# Antibody edits against a Flavobacterium Cro/C1-type HTH domain

The target is a Cro/C1-type HTH DNA-binding domain-containing protein from Flavobacterium.

Target sequence: MQSELDNIKETLTERIRILFMEQHNGNKLQFAKKVGCDEKTLRLVFDKNQGMTMNLFFKIAHALKVEPSELIKDLKIDFENDI

Starting Fv, numbered sequentially along each chain: VH: DVQLQESGPSLVKPSQTLSLTCSVTGDSDTNDAWSWIRKFPGNRLEYMGYVEGDGDTTYNPSLKSRISITRDTSKNQYYLDLNSVTTEDTATYYCANRAGDYWGQGTLVTVSA VL: DIVLTQSPATLSVTPGNSVSLSCRASQSGFALYHWYQQKSHESPRLLIKATKELMSGIPSRFSGSGSGTDFTLSINSVETEDFGMYFCQQVNLSPITFGGGTKLEIK

Backbone model:
């Protein structure tokens, strides 16, 4: 339920973090500039499992040069559970 | 270019804390993330963890209760502390940037009574 | 954890011949597999990033390929300076892990 939603968000965030780490050597300031957001926004997403807007999600995908579909590929929603 | 240099003791007794310093010189970015990796006898590599520019850390779960990676941005230095060492912590310790294209020379630390 | 299995453990080759080194992952993910070379008494040297991206300064006789769980480092016309240890690394899933290595030695 809520823990399953958190797991989905955590998986998406980890995929983004991995690509960010590889492309920007862990430099959040540099990445935030490329995305067009505050570094604080990235910390909330990465450290607090904070949800992101669709606009932010697409900006991140653009900055990482990855199709948005690849970031969400194979994320599984259990339709039998409430979220 | 970026240069990394590990320093610290070469011999540590069991149950003590292993403490190493990575000094970074050259055209580095203090917002980058920096890593510690070790190589055991027998050529096995273990990624220990890294610290990000804002101080956030990511540790290998196998070391989670014993490891601490910190930084001093004014000195451009990065530190590894590994608590409660045993002879199985004998290894060559490397610092590197997170991307892995710059490595220190490595320092052999022997844990022996 | 993603376990990386490298084979063979030791590969003996006559200089001038070509070889392929295998790395197999216990599960799939992004194609974020790196190859390192480590010679005696030296630090690891990043050769290939993200499965196939040749790093600056690395000879073109080195190449990387693969998909899914099977990845290969190829060395065309091995030279004497190529002998040493080769490690694959995955950064797809925490914790970051390395393969057990392949020793490339002169036949």
């Amino acid at each position: 339920m809520q823990s399953e939603l958190d797991n989905i968000k955590e998986t998406l965030t980890e995929r983004i973090r991995i690509l960010f780490m590889e492309q920007h050597n862990g430099n959040k300031l540099q990445f935030a500039k490329k995305v067009g957001c505050d570094e604080k926004t990235l910390r909330l997403v990465f450290d607090k499992n904070q949800g992101m807007t669709m606009n932010l999600f697409f900006k991140i995908a653009h900055a990482l040069k990855v199709e948005p579909s690849e970031l969400i590929k194979d994320l599984k929603i259990d339709f039998e559970n409430d979220i | 270019d970026v240069q990394l240099q590990e320093s610290g003791p070469s011999l540590v007794k069991p149950s003590q804390t292993l403490s190493l310093t990575c000094s970074v010189t050259g055209d580095s970015d203090t917002n980058d993330a920096w890593s510690w990796i070790r190589k055991f006898p027998g050529n096995r590599l273990e990624y220990m963890g890294y610290v990000e520019g804002d101080g956030d850390t990511t540790y290998n779960p196998s070391l989670k209760s014993r490891i601490s990676i910190t930084r001093d941005t004014s000195k451009n230095q990065y530190y590894l502390d590994l608590n409660s060492v045993t002879t199985e912590d004998t290894a060559t310790y490397y610092c590197a940037n997170r991307a892995g294209d710059y490595w220190g020379q490595g320092t052999l630390v022997t844990v022996s009574a | 954890d993603i376990v990386l299995t490298q084979s063979p453990a030791t590969l003996s080759v006559t200089p001038g011949n070509s070889v392929s080194l295998s790395c197999r992952a216990s599960q799939s993910g992004f194609a974020l597999y790196h190859w390192y070379q480590q010679k005696s008494h030296e630090s690891p040297r990043l050769l290939i990033k993200a499965t196939k991206e040749l790093m600056s300064g690395i000879p073109s006789r080195f190449s990387g390929s693969g998909s899914g769980t099977d990845f290969t480092l190829s060395i065309n016309s091995v030279e004497t300076e190529d002998f040493g240890m080769y490690f694959c690394q995955q950064v797809n899933l925490s914790p970051i892990t390395f393969g057990g290595g392949t020793k490339l030695e002169i036949k």

All structures and binding effects here are computed, and none is measured.

## The first and second CDR loops

Step 1 combines VH Asp32→Thr, VL Phe30→Glu and VL Leu32→Gln, and the predicted effect is negative. VH Asp32 originally hydrogen-bonds to target Asn25 and Asn27, while both VL residues cover target Leu19. The variant has no reliable pose, but polar replacements plausibly suit that hydrophobic patch poorly.

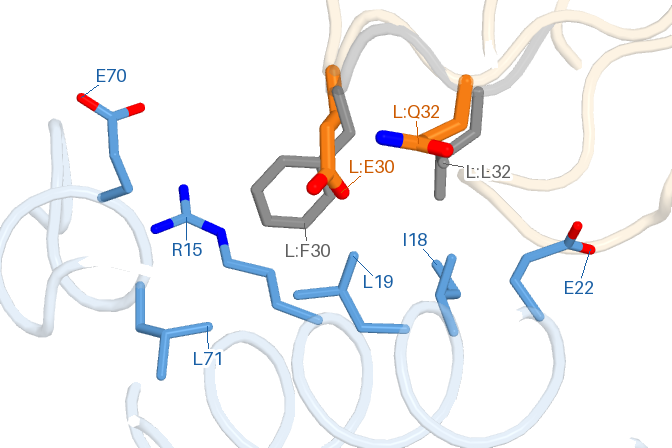
VL Phe30→Glu and Leu32→Gln overlaid on the earlier pose near target Arg15, Leu19 and Glu22, with old side chains gray, new ones orange and target residues blue. Here and below, any dashes link polar atoms that lie close in one sampled model; the discussion ignores those that don't recur across predictions.

Step 2 tries VH Asn31→Thr, Tyr50→Ile and Asp54→Trp, and computed binding goes down. The original residues respectively touch target Asn27, rest against target Met21 and form a salt bridge with target Lys28. Tryptophan cannot supply that charge, though the uncertain pose leaves the cause open.

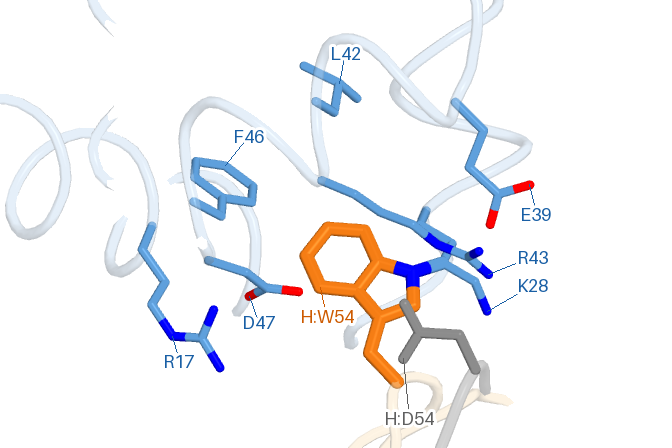
VH Asp54→Trp near target Lys28, Arg43 and Asp47.

## CDR-H3 and the surrounding loops

With VH Arg98→Tyr alone, step 3 improves the modelled interface. Both side chains lie against target Met21 and Asn25, although a backbone hydrogen bond to Asn25 drops out here. A flat ring probably fits beside methionine better than a flexible, charged arginine. VL Phe30 also gains contact with target Ile18. This becomes the running best.

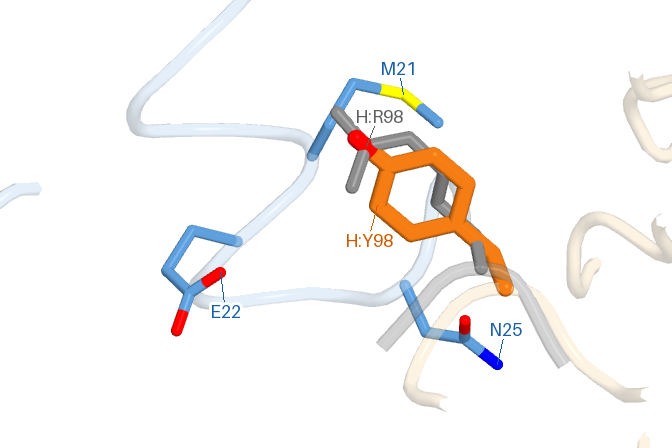
VH Arg98→Tyr beside target Met21, Glu22 and Asn25.

Step 4 pairs VH Asn31→Gly with VL Ser94→Glu, and computed binding hardly moves. Glycine gives up packing against target Asn27 and Leu29, while the glutamate only grazes target Arg17. VH Tyr50 gains a hydrogen bond to Arg17, perhaps offsetting the loss. Neither edit is kept.

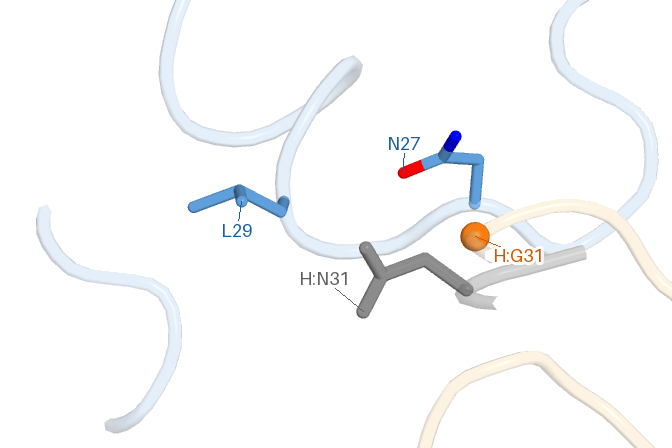
VH Asn31→Gly near target Asn27 and Leu29.

For step 5, VH Tyr98→Phe and VL Ala50→Leu, the predicted effect is neutral. Phenylalanine still covers target Met21, and both new residues press on target Glu22, while VH Asp56 loses its salt bridge to target Lys28. The tyrosine hydroxyl seems dispensable, but the running best stays.

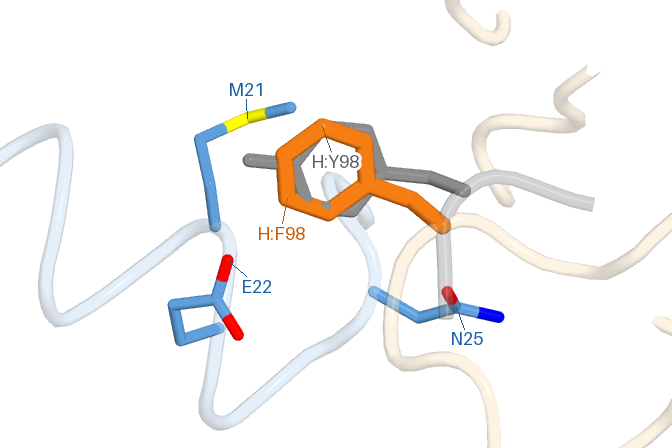
VH Tyr98→Phe beside target Met21, Glu22 and Asn25.

The edits in step 6 are VH Tyr50→Phe, Asp54→Glu, Asn97→Ala and Tyr98→Arg. The modelled interface deteriorates, with no dependable pose. Undoing step 3 removes the ring from target Met21 and is a reasonable suspect. Lengthening VH Asp54 could also disturb its salt bridges to target Lys28 and Arg43.

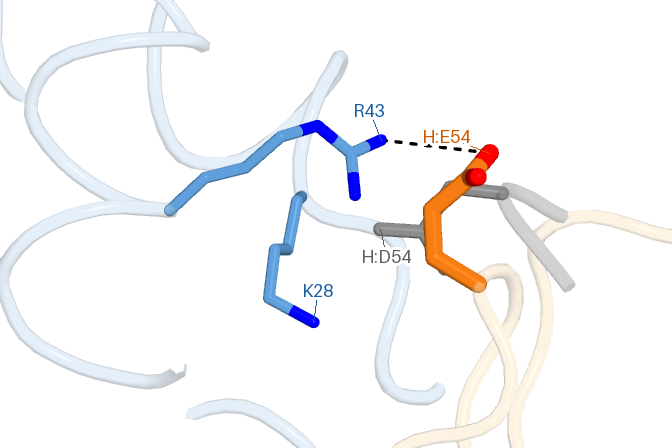
VH Asp54→Glu near target Lys28 and Arg43.

Step 7 brings VH Ala33→Pro, Glu52→Asp and Tyr98→Leu together with VL Val91→Thr, and computed binding falls sharply. The pose is unresolved, so explanations are tentative. VH Ala33 shares a backbone-to-backbone hydrogen bond with target Asn25, and proline has no amide hydrogen to donate. Aspartate may also be too short for the salt bridges that VH Glu52 makes to target Arg17 and Lys28.

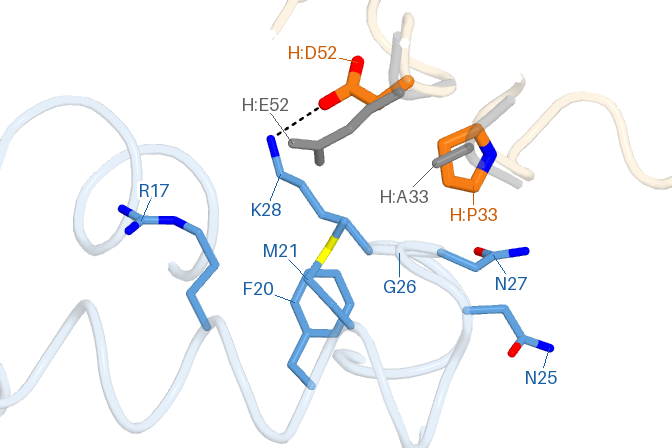
VH Ala33→Pro and Glu52→Asp near target Arg17, Asn25 and Lys28.

In step 8, VH Asp54→Ile and Tyr98→Arg join VL Phe30→Tyr and His34→Asn, with a negative predicted effect. Besides removing the ring on target Met21, this deletes a charge facing target Lys28 and Arg43 and replaces the histidine that hydrogen-bonds to target Glu22. The model cannot place the variant reliably, and these costs cannot be separated.

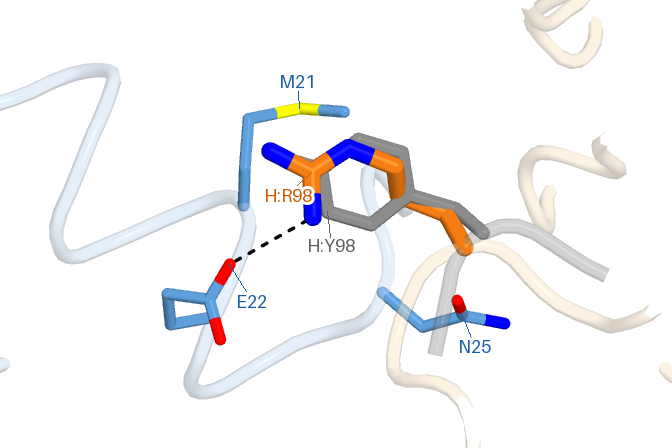
VH Tyr98→Arg beside target Met21, Glu22 and Asn25.

Step 9 makes VH Asp56→Ile, VH Tyr98→Trp and VL Leu32→Val, leaving computed binding about level. Tryptophan keeps a ring on target Met21, and valine contacts target Ile18 where leucine met Glu22. Isoleucine sacrifices salt bridges to target Lys28 and Arg43 but removes a negative charge near target Asp47, so the effects may cancel. Nothing carries forward.

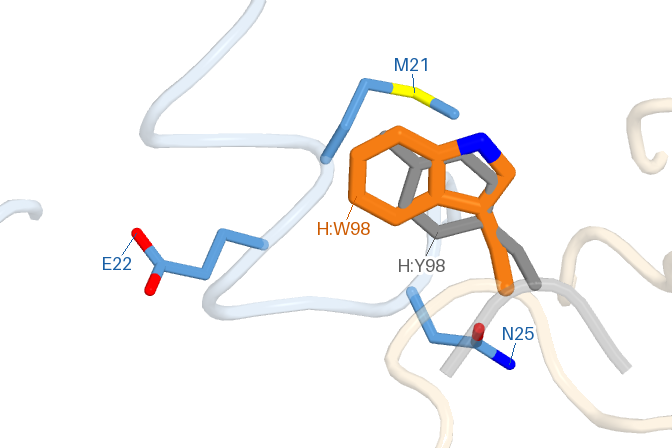
VH Tyr98→Trp beside target Met21, Glu22 and Asn25.

## The edges of the site

Step 10 tests VH Asn31→Asp, VH Tyr98→Arg and VL Phe30→Trp, and the modelled interface deteriorates. No trustworthy pose shows whether tryptophan preserves the phenylalanine's packing on target Arg15, Ile18 and Leu19. Every return to VH Arg98 so far accompanies a decline, so the tryptophan need not be responsible.

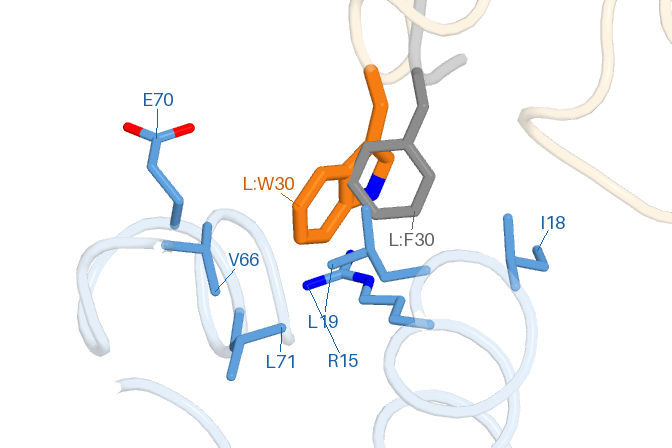
VL Phe30→Trp near target Arg15, Ile18, Leu19 and Leu71.

Step 11 combines VH Asp56→Lys, VL Phe30→Trp and VL Ser94→Phe, and computed binding goes up. Lysine turns the repulsion with target Asp47 into a salt bridge, at the cost of the aspartate's pairing with target Lys28 and Arg43. Tryptophan lies against target Arg15 and Leu19, while VL Phe94 makes no lasting contact. The charge reversal is a plausible contributor, though it is not isolated. All three edits enter the running best.

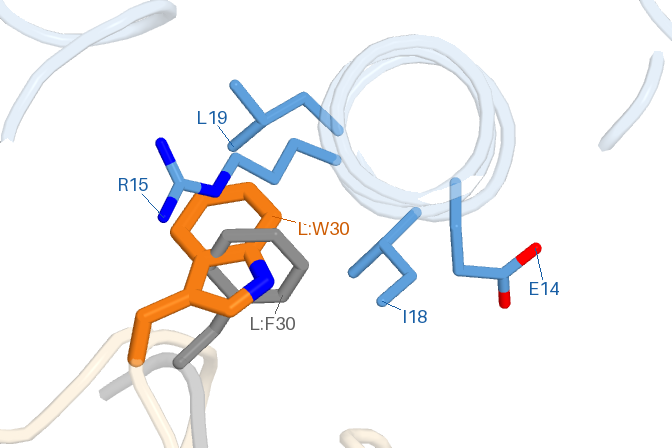
VL Phe30→Trp near target Arg15, Ile18 and Leu19, with the old binder overlaid on the new pose.

Step 12 introduces VH Asn31→Glu, Glu52→Gly and Tyr98→Phe plus VL Ala31→Met. The predicted effect is negative. VL Met31 and Trp30 gain contacts with target Glu70, but glycine loses the salt bridge to target Lys28. Hydrogen bonds from VH Asp32 to target Asn27 and from the VH Ala99 backbone to target Asn25 also vanish. New peripheral contacts apparently cannot repay these central losses.

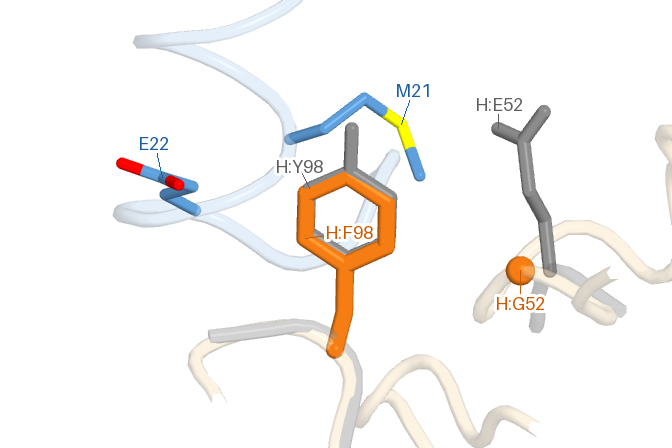
VH Tyr98→Phe and Glu52→Gly with target Met21 and Glu22, the old binder overlaid on the new pose.

With VH Asp29→Thr, VH Ala99→Asp, VL Trp30→Ile and VL Leu32→Tyr in step 13, the modelled interface deteriorates badly. The original VH residues hydrogen-bond to target Asn27 and Asn25 respectively, and the VL pair covers target Arg15, Ile18 and Leu19. Disturbing both regions may be too much, but no credible pose emerges to check this.

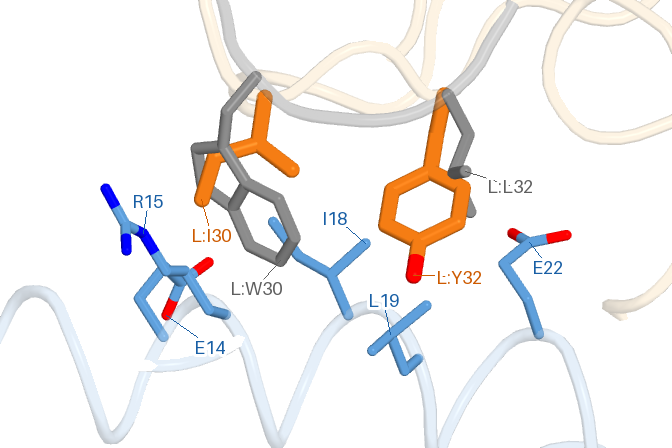
VL Trp30→Ile and Leu32→Tyr near target Arg15, Ile18 and Leu19, overlaid on the earlier pose.

## CDR-H1 and the third CDR loops

Step 14 changes only VH Asn31→Val, and computed binding drops steeply. Asparagine sits against target Asn27 and Leu29, whereas valine just brushes Asn25. Its neighbours VH Asp29 and Asp32 both lose their hydrogen bonds to target Asn27. Since glycine is tolerated in step 4, the likely problem is a β-branched side chain distorting the loop, more than the missing packing.

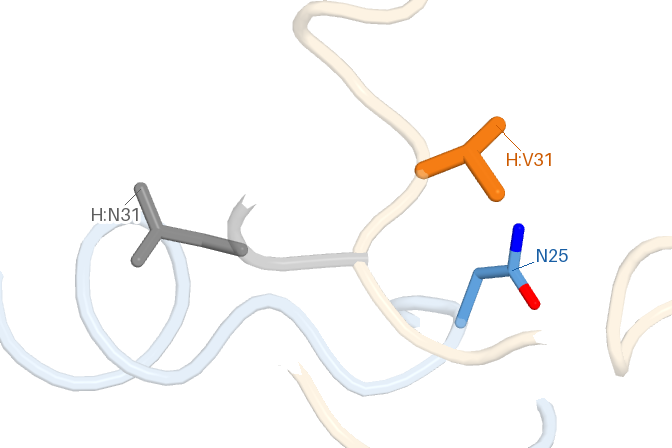
VH Asn31→Val near target Asn25, with the old binder overlaid on the new pose.

In step 15, VL Asn92→Ser and Leu93→Thr have a positive predicted effect. Position 92 only skims target Ile18 before and after, and position 93 has no stable contact either way, so the contacts do not explain the gain. Both edits join the running best.

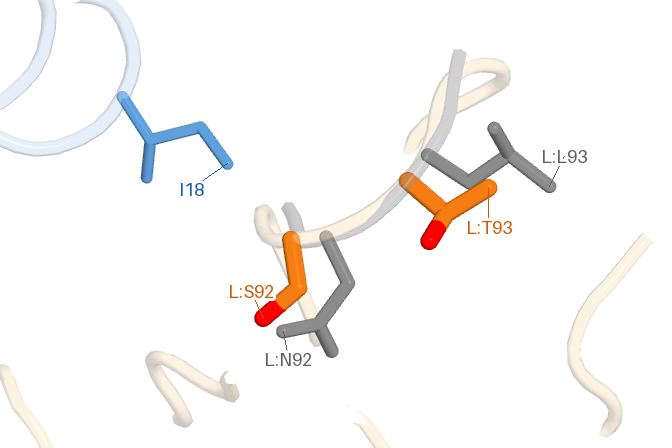
VL Asn92→Ser and Leu93→Thr near target Ile18.

Step 16 pairs VH Asn31→Thr with Asp32→Ile, and the predicted effect is strongly negative. Threonine gains a hydrogen bond to target Asn27, while isoleucine stays against target Asn25 but cannot make the aspartate's bond to Asn27. The bonds are evidently not interchangeable, or β-branching again strains the loop.

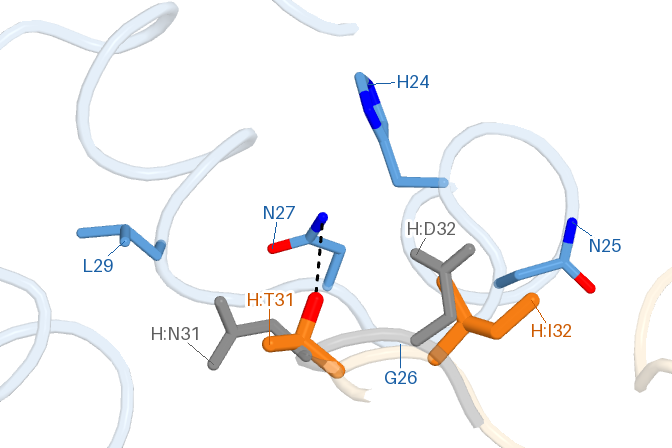
VH Asp32→Ile and Asn31→Thr near target Asn25, Gly26 and Asn27.

Step 17 makes VH Thr30→Ser, VH Asp101→Glu, VL Ala31→Pro and VL Pro95→Asp, and the modelled interface improves. Aspartate hardly reaches target Asn25, but the longer glutamate hydrogen-bonds to it. The other edited positions have no persistent contact, although VL Thr93 now meets target Glu14. Extra reach is an appealing explanation, but credit belongs to the set, which becomes the running best.

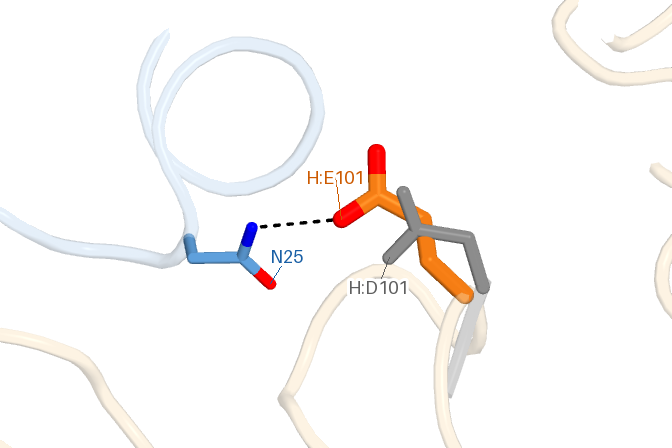
VH Asp101→Glu beside target Asn25.

Step 18 is VH Ala33→Met alone, and computed binding goes down by a large margin. Methionine keeps the backbone bond to target Asn25 and adds packing against target Met21, Asn25 and Gly26. However, VH Glu52 loses its salt bridge to target Arg17 and its contact with Met21. The extra bulk probably crowds an already fitted spot.

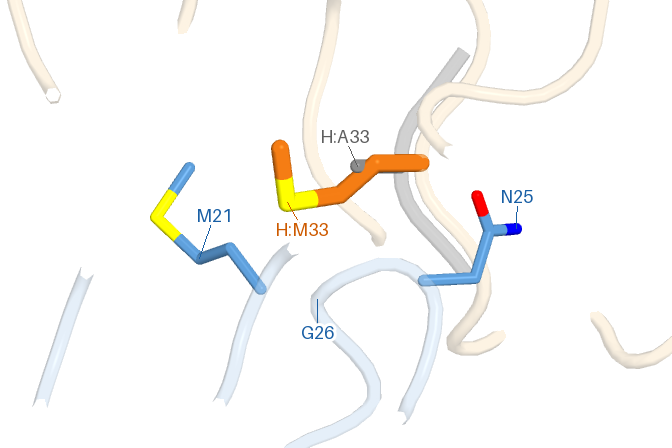
VH Ala33→Met near target Met21, Asn25 and Gly26.

## What this target wants from a binder

The overall best design comes from step 17 and carries the edits of steps 3, 11, 15 and 17. Its predicted binding is far better than the start's, with a confidently modelled interface.

Final sequence: VH: DVQLQESGPSLVKPSQTLSLTCSVTGDSDSNDAWSWIRKFPGNRLEYMGYVEGDGKTTYNPSLKSRISITRDTSKNQYYLDLNSVTTEDTATYYCANYAGEYWGQGTLVTVSA VL: DIVLTQSPATLSVTPGNSVSLSCRASQSGWPLYHWYQQKSHESPRLLIKATKELMSGIPSRFSGSGSGTDFTLSINSVETEDFGMYFCQQVSTFDITFGGGTKLEIK

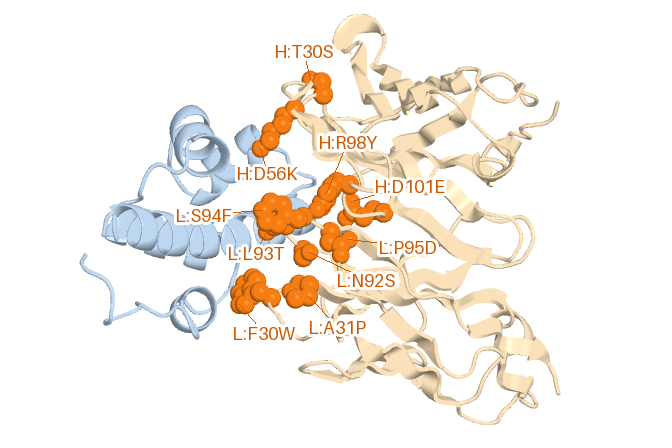
The final complex, with the target pale blue, the binder pale orange and side chains that differ from the start as orange spheres.

The predictions favor a hydrogen-bond network around the target's Asn25–Asn27 loop. VH Asp29 and Asp32 hold Asn27, while VH Asn97, Glu101 and the backbones of Ala33, Tyr98 and Ala99 hold Asn25. They also favor a small residue at VH 33 and asparagine, or possibly glycine, at VH 31.

On the adjoining target helix, the models prefer an aromatic ring at VH 98 against Met21, with VH Tyr50 alongside. The best design covers target Leu19 and its neighbours with hydrophobic VL Trp30 and Leu32, and offers hydrogen bonds from VL His34 to target Glu22 and VL Thr93 to target Glu14. Its charges match locally: VH Glu52 faces target Arg17 and Lys28, and VH Lys56 faces target Asp47.

The predictions argue against bulk at VH 33, β-branching at VH 31 and arginine at VH 98. Less certainly, because those edits come in groups, they discourage replacing VH Asp32 or Glu52 and putting polar side chains over target Leu19.